Client: What is the target, and where does the binder sit?

Consultant: It is a META domain-containing protein from an unclassified Myroides. The binder, a nanobody, sits across its beta strands and nearby loops.

Client: Here is the target sequence: MKKLGLGIAVVCALITAGCKSQAVQSEQNQSQMTTPTKTFEIEGEWVLIDMKSHYMTDETLEDLFPVKIPFMVVDAKEMMIYGNNGCNVYRGPIKQLDEQRFILDKGVASTLKYCSGVKQTVYMQVLGEVKEYKVENDTLLLHSKDEKVYLKFKKSK

And the starting nanobody: QVQLQESGGGTVQPGGSLKLSCSAAPELKLRHFDVGWFRQAPGQEREFVAGITSKDNRTYYADSVKGRFTISRDNAMNAVYLQMNSVKAEDTAVYYCAAQLGLSGITDPDEYDYWGQGTQVTVSS

Predicted starting complex, target first:
């Protein structure tokens, strides 16, 4: 009474064209027919390139973060973020993540070092307000539902 | 607030070997970071020893340790190692591991965000 998955057989043969080393992946018809592993384009390492908050008008990123530019690592396997907010390292759990939503738990915590002139609190406030994300061309946009505040990142290479 | 932990320090004879380990809590995955080893001897400034990049595991060494020390990474163990061979009296120091996202040069300690507390290495005759 055991039913084997369907699609198993088809995967293997095909791609013989470009490169013979492709035989590595696969054979067979009895393939990788698992459900797709949940991978999200937000996974990875991201460096801040733009921010809009309720509390600022014409400040540049250099004005806001004279010591270090914020970064964020998104680890979707562990459902965690961590990084630097311009002064302090931070970490916290991701409450909800799918192809559109990115919602943090209230448990995001940071270290408490003082850095004169750094607007780390503004970064953390916007980070707490974002609800959705989009990735295009190695650019990550995190934004509030009404899109009035956002963080924009470039993929770190 | 220690995010990285060194181990494996101790006393070793000149010409001997020692292996240092740098590990992190599970929620801080070292695979995302460039990792460096630094050392500080009494009366000296902290200096770069070795580094390994996250992207392609490229390695870098201070001239004083080239050919004697080897840095390596094991992402499954969430750890980075420093194999110290043919040690000399000048290698006596506190050794620190540190991690950074890799935005700036691997040899600059001011670019590192996560640090261990250090482990003492003593080369005694």
């Amino acid at each position: 009474m055991k039913k084997l998955g369907l699609g198993i057989a088809v995967v293997c043969a095909l791609i013989t064209a470009g490169c013979k080393s492709q035989a590595v992946q696969s054979e067979q018809n009895q393939s990788q027919m698992t459900t797709p592993t949940k991978t999200f384009e937000i996974e990875g390492e991201w460096v801040l390139i733009d921010m809009k908050s309720h509390y600022m008008t014409d400040e540049t990123l250099e004005d806001l973060f004279p010591v270090k530019i914020p970064f964020m690592v998104v680890d979707a396997k562990e459902m965690m973020i961590y990084g630097n907010n311009g002064c302090n390292v931070y970490r916290g759990p991701i409450k909800q993540l799918d192809e559109q939503r990115f919602i943090l738990d209230k448990g995001v915590a940071s270290t408490l070092k003082y850095c004169s002139g750094v607007k780390q609190t503004v970064y953390m406030q916007v980070l707490g307000e974002v609800k959705e994300y989009k990735v295009e061309n190695d650019t990550l946009l995190l934004h509030s539902k009404d899109e009035k505040v956002y963080l924009k990142f470039k993929k770190s290479k | 607030q220690v995010q990285l932990q060194e181990s494996g320090g101790g006393t070793v004879q000149p010409g001997g070997s020692l292996k240092l380990s740098c590990s992190a809590a599970p929620e801080l995955k070292l695979r995302h970071f460039d990792v460096g080893w630094f050392r500080q001897a009494p009366g000296q400034e902290r200096e770069f020893v070795a580094g390994i990049t996250s992207k392609d595991n490229r390695t870098y060494y201070a001239d004083s340790v080239k050919g004697r020390f080897t840095i390596s990474r094991d992402n499954a163990m969430n750890a980075v190692y420093l194999q110290m061979n043919s040690v000399k009296a000048e290698d006596t120091a506190v050794y620190y591991c540190a991690a950074q996202l890799g935005l700036s040069g691997i040899t600059d300690p001011d670019e590192y965000d996560y640090w261990g507390q250090g482990t003492q290495v003593t080369v005694s005759s």

Consultant: The structures and binding effects are all computed, not measured, and may be mistaken. The nanobody starts out making contact through its CDR1 and CDR3 loops. Numbering runs sequentially along each chain, without an antibody scheme. Each mutant is compared with the parent, the best design so far.

Client: In the model, does F33V tighten or loosen the complex?

Consultant: It loosens it greatly. In CDR1, F33 rests against target F71 and Y82, and the mutant has no reliable placement. Valine is probably too small to replace a ring among these aromatics.

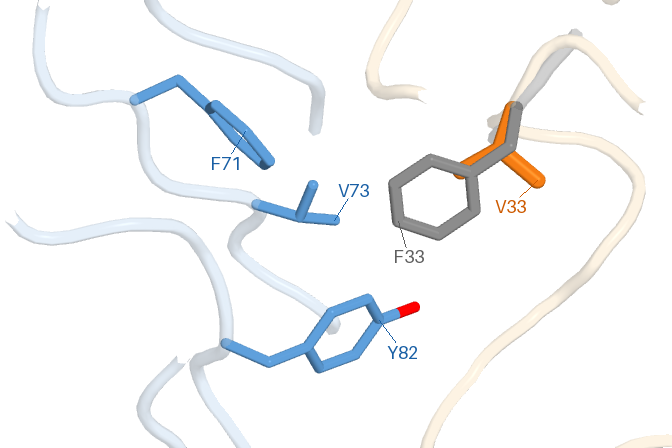
F33V beside target F71, V73 and Y82, with the old side chain gray, the new one orange and target residues blue. The close-ups each come from a single predicted structure, whose polar contacts are dashed; a bond that most other predictions lack is treated as absent in the text.

Client: Is H32K neutral for binding?

Consultant: No, it's predicted to be very detrimental. H32 in CDR1 hydrogen-bonds to target E45 and lies against E45 and V73. Lysine yields no dependable complex, suggesting that positive charge cannot replace the ring's shape and bonding geometry.

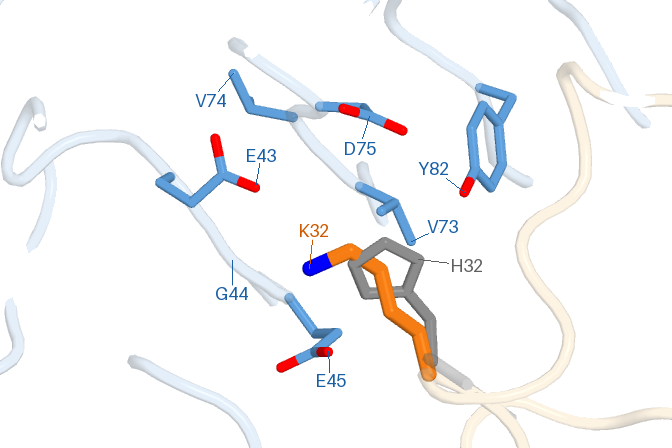
H32K among target E43, E45, V73 and D75.

Client: How would you classify L28F: enhancing, neutral or detrimental?

Consultant: Enhancing, by prediction, so this becomes the parent. Both side chains at this CDR1 position touch target Y82, but binder E27 now also meets target M80, and binder H32 hydrogen-bonds to target D75. The larger residue may settle the loop differently.

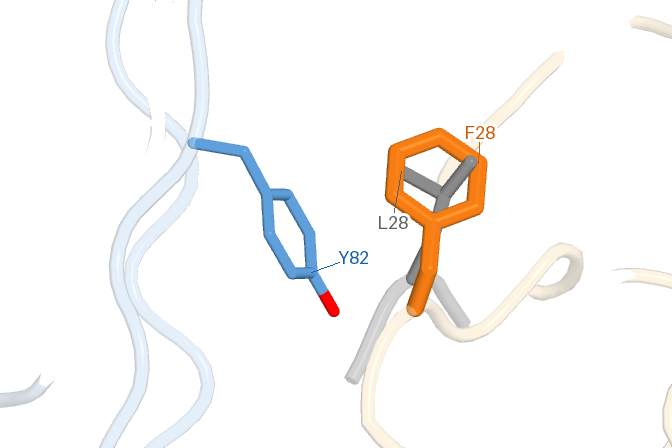
L28F next to target Y82.

Client: Does E27Y/F28I/Y114F improve recognition of the target?

Consultant: Yes, predicted recognition improves greatly, and all three mutations carry forward. In CDR1, E27 touches target M80, makes a backbone hydrogen bond to Y82 and forms a salt bridge with R91. Y27 instead lies against target Y82 and R91, while I28 only grazes Y82. In CDR3, F114 keeps contact with target V89 but loses tyrosine's hydrogen bond to the target G83 backbone.

The salt bridges from binder K29 to target E78 and binder R31 to target E43 also disappear. Aromatic packing at 27 may outweigh these losses, but no mutation can take sole credit.

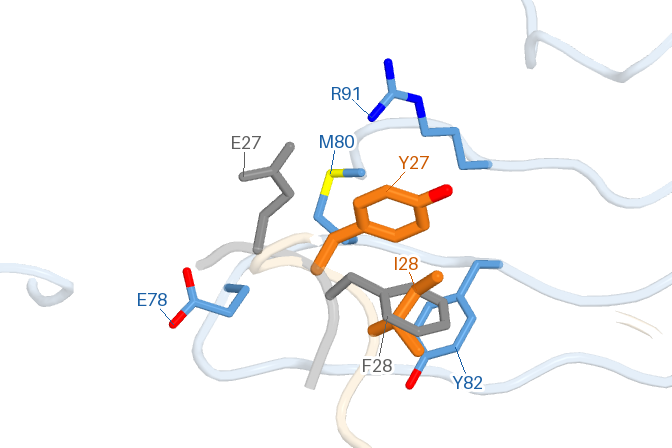
E27Y/F28I beside target E78, M80, Y82 and R91.

Client: Were the binder to carry K29R/L103F/E111K, how would it fare?

Consultant: Likely far worse than the new parent, with no clear binding position. Binder K29 and E111 make backbone hydrogen bonds to target Y82 and K68 respectively, and L103 in CDR3 touches target V47. Lysine might repel K68, or phenylalanine crowd V47; the effects aren't separable.

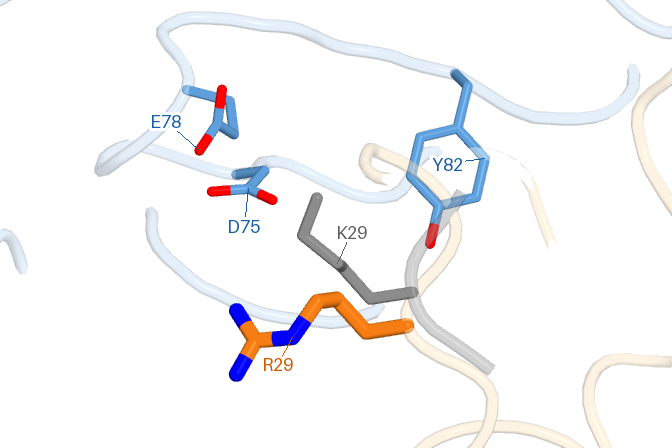
K29R near target D75, E78 and Y82.

Client: Does F114L tighten or loosen the modelled complex?

Consultant: It loosens it sharply. The parent's F114 sits against target V89, whereas the mutant can't be placed with confidence. Leucine is hydrophobic too, so ring size or shape probably matters.

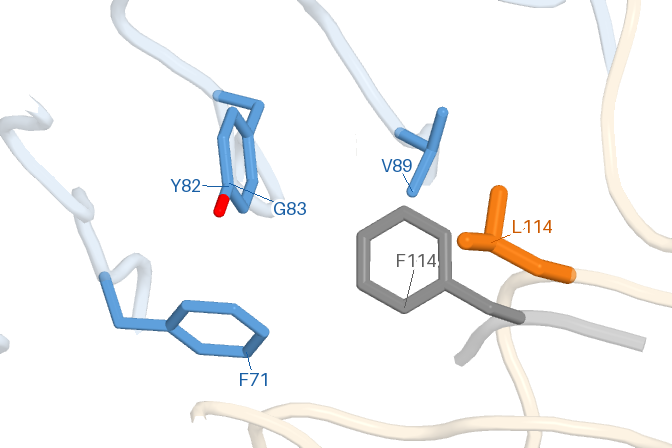
F114L with target F71, Y82, G83 and V89.

Client: Is Y27L a neutral change?

Consultant: No, computed binding is far worse. Leucine touches target M80 instead of Y82 and R91. A flat ring presumably suits those aromatic and guanidinium groups better. This single mutation supports Y27's importance in the parent.

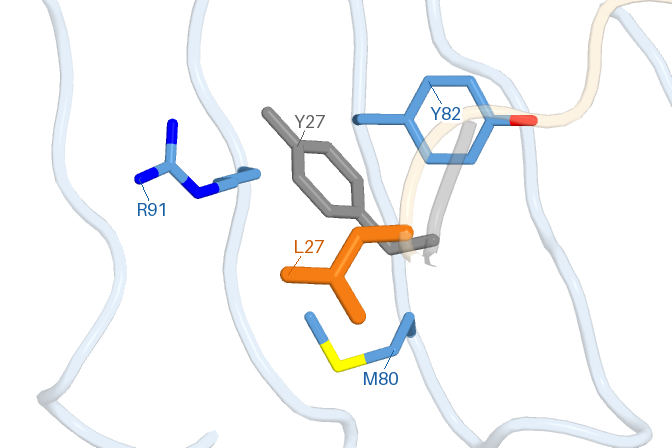
Y27L beside target M80, Y82 and R91.

Client: How does Y27E/G102L/F114Y classify for affinity?

Consultant: Strongly detrimental in the prediction, with no settled pose. It restores the starting residues at 27 and 114, removing the ring against target Y82 and R91 and adding a hydroxyl near V89. G102 in CDR3 has no consistent contact, but leucine could restrict the loop, so the reversions may not be solely responsible.

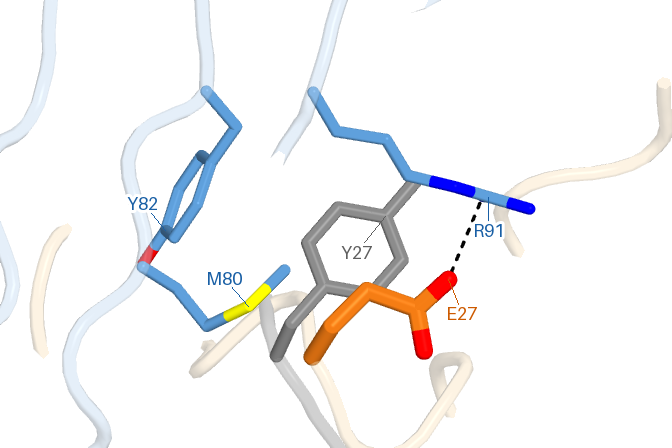
Y27E near target M80, Y82 and R91.

Client: Does Y27R/I28G/H32Y confer better recognition?

Consultant: No, predicted recognition worsens greatly, and no convincing complex forms. Arginine puts positive charge where Y27 meets target R91. Glycine replaces I28, which just brushes target Y82, and may slacken CDR1. Tyrosine may be too large where H32 contacts target E45, V73 and K157. Any could contribute.

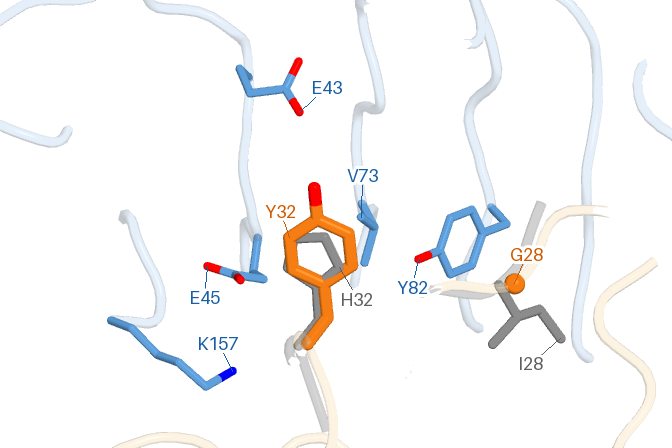
I28G/H32Y with target E45, V73, Y82 and K157.

Client: How would Y27D/S54A/F114Q fare against the parent?

Consultant: Likely far worse, with its placement uncertain. Polar side chains replace the rings against target Y82, R91 and V89, plausibly costing packing. S54 in CDR2 scarcely reaches target K157, and its share is unknown.

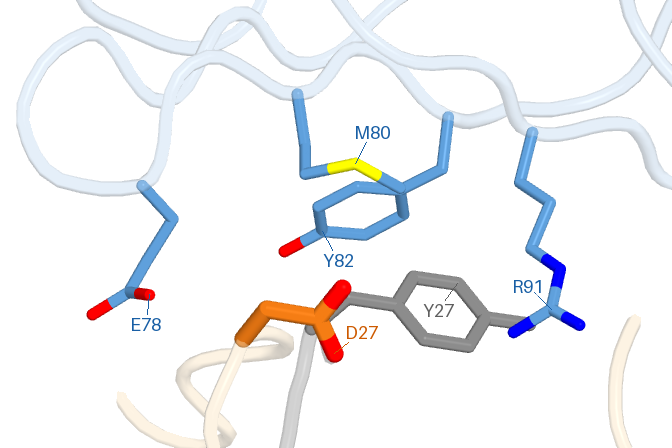
Y27D beside target E78, M80, Y82 and R91.

Client: In the model, is the complex tighter or looser with F33L/S54G/L101P?

Consultant: Much looser, with no trustworthy pose. Besides changing the marginal S54, this removes the ring against target F71 and Y82. L101 in CDR3 contacts target E45, F71 and S156 and makes a backbone hydrogen bond to K157. Proline could distort that arrangement, though it isn't tested alone.

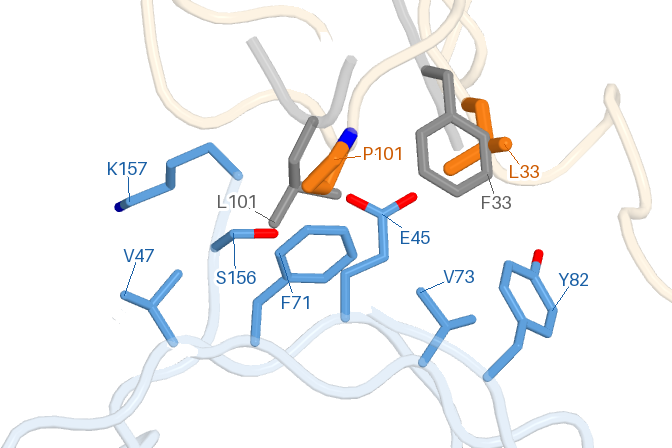
F33L/L101P among target E45, F71, Y82, S156 and K157.

Client: Is I28L/R31N/D113E neutral?

Consultant: No, it's expected to be highly detrimental, and the pose is unresolved. Binder I28 makes little contact and R31 nothing steady. D113 in CDR3, however, forms a salt bridge with target K68, hydrogen-bonds to N84 and touches F71. Glutamate's extra length may spoil that fit, although the other mutations could reshape CDR1.

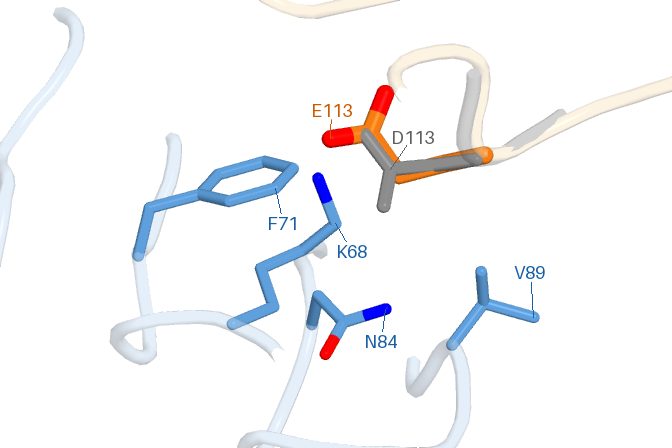
D113E with target K68, F71, N84 and V89.

Client: Is F114M enhancing, neutral or detrimental?

Consultant: Severely detrimental to predicted affinity. F114's contact with target V89 gives way to an uncertain complex. Like leucine, flexible methionine seems a poor substitute for a rigid ring.

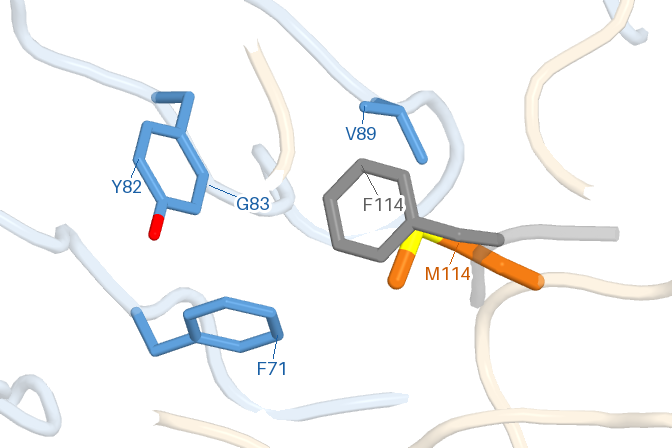
F114M near target F71, Y82, G83 and V89.

Client: Does E111L improve recognition?

Consultant: No, modelled recognition worsens, though less drastically. This CDR3 position keeps its backbone hydrogen bond to target K68, but binder H32 and L101 lose theirs to target K157, and binder L103 leaves target V47. Glutamate may help position the loop or complement K68's charge.

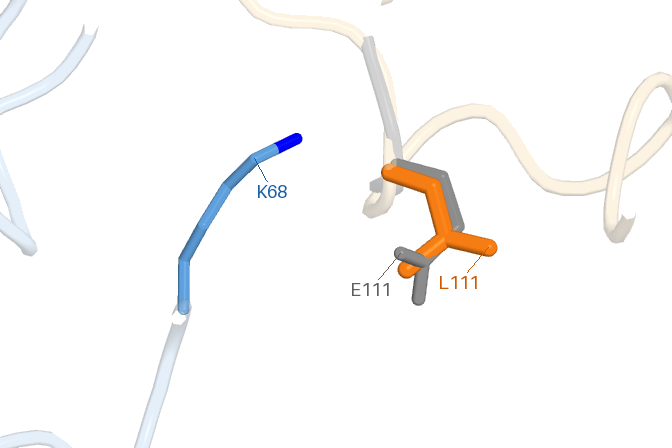
E111L beside target K68.

Client: Were the binder to carry L101V, how would it compare?

Consultant: Likely far worse than the parent, with no reliable docking. Shorter, beta-branched valine probably cannot fill leucine's place among target E45, F71 and S156.

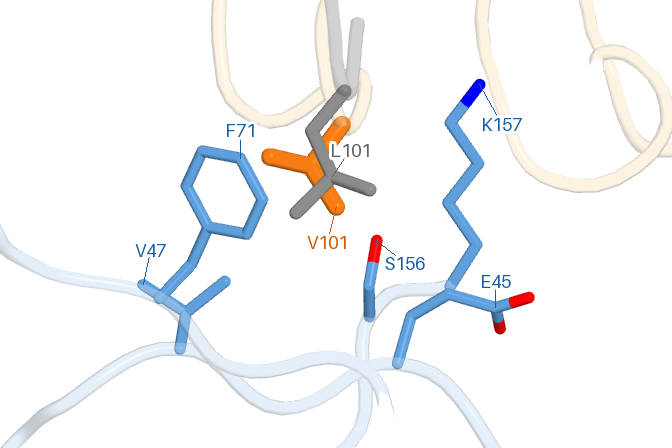
L101V among target E45, V47, F71, S156 and K157.

Client: Does K29L tighten or loosen the computed complex?

Consultant: It loosens it greatly. Both residues make the same backbone hydrogen bond from CDR1 to target Y82, so the contacts don't explain the loss.

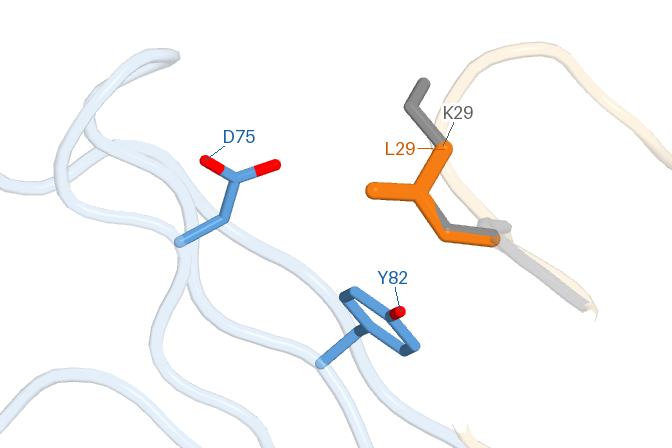
K29L near target D75 and Y82.

Client: Is I28P/S54I/L101I neutral for binding?

Consultant: No, it's predicted to be very detrimental, without a well-defined pose. Binder I28 and S54 only skim target Y82 and K157 respectively, but proline could bend CDR1 and isoleucine adds bulk to CDR2. At 101, altered branching may fit target E45, F71 and S156 poorly. The causes remain entangled.

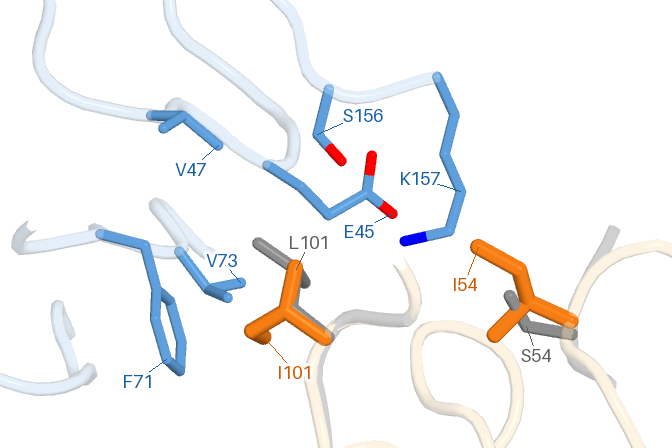
S54I/L101I with target E45, V47, F71, S156 and K157.

Client: Which design is best overall?

Consultant: The one carrying E27Y/L28I/Y114F relative to the start. Its predicted binding is far better, and its interface is confidently modelled: QVQLQESGGGTVQPGGSLKLSCSAAPYIKLRHFDVGWFRQAPGQEREFVAGITSKDNRTYYADSVKGRFTISRDNAMNAVYLQMNSVKAEDTAVYYCAAQLGLSGITDPDEYDFWGQGTQVTVSS

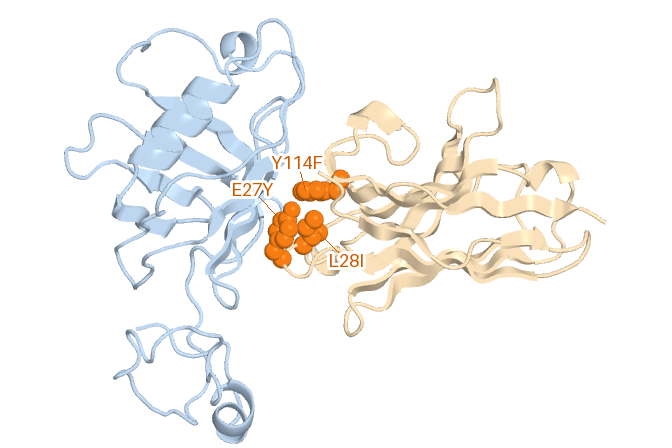
The final complex, with the target pale blue, the binder pale orange and the E27Y/L28I/Y114F side chains as orange spheres.

Client: What does this target want from a binder?

Consultant: The predictions favor rings against its strands: binder Y27 on target Y82 and R91, binder F33 on target F71 and Y82, and binder F114 on target V89. They also favor histidine at 32 bonding to target E45, leucines at 101 and 103 against target F71 and V47, and a short acid at 113 for target K68 and N84. Support for 103 and 113 is weaker, since they change only alongside other positions.

Keep binder K29 and E111, even though their contacts run through the backbone. Avoid trading the rings for aliphatic side chains or shortening binder L101. In these models, matching charge or hydrophobicity seems insufficient without matching shape.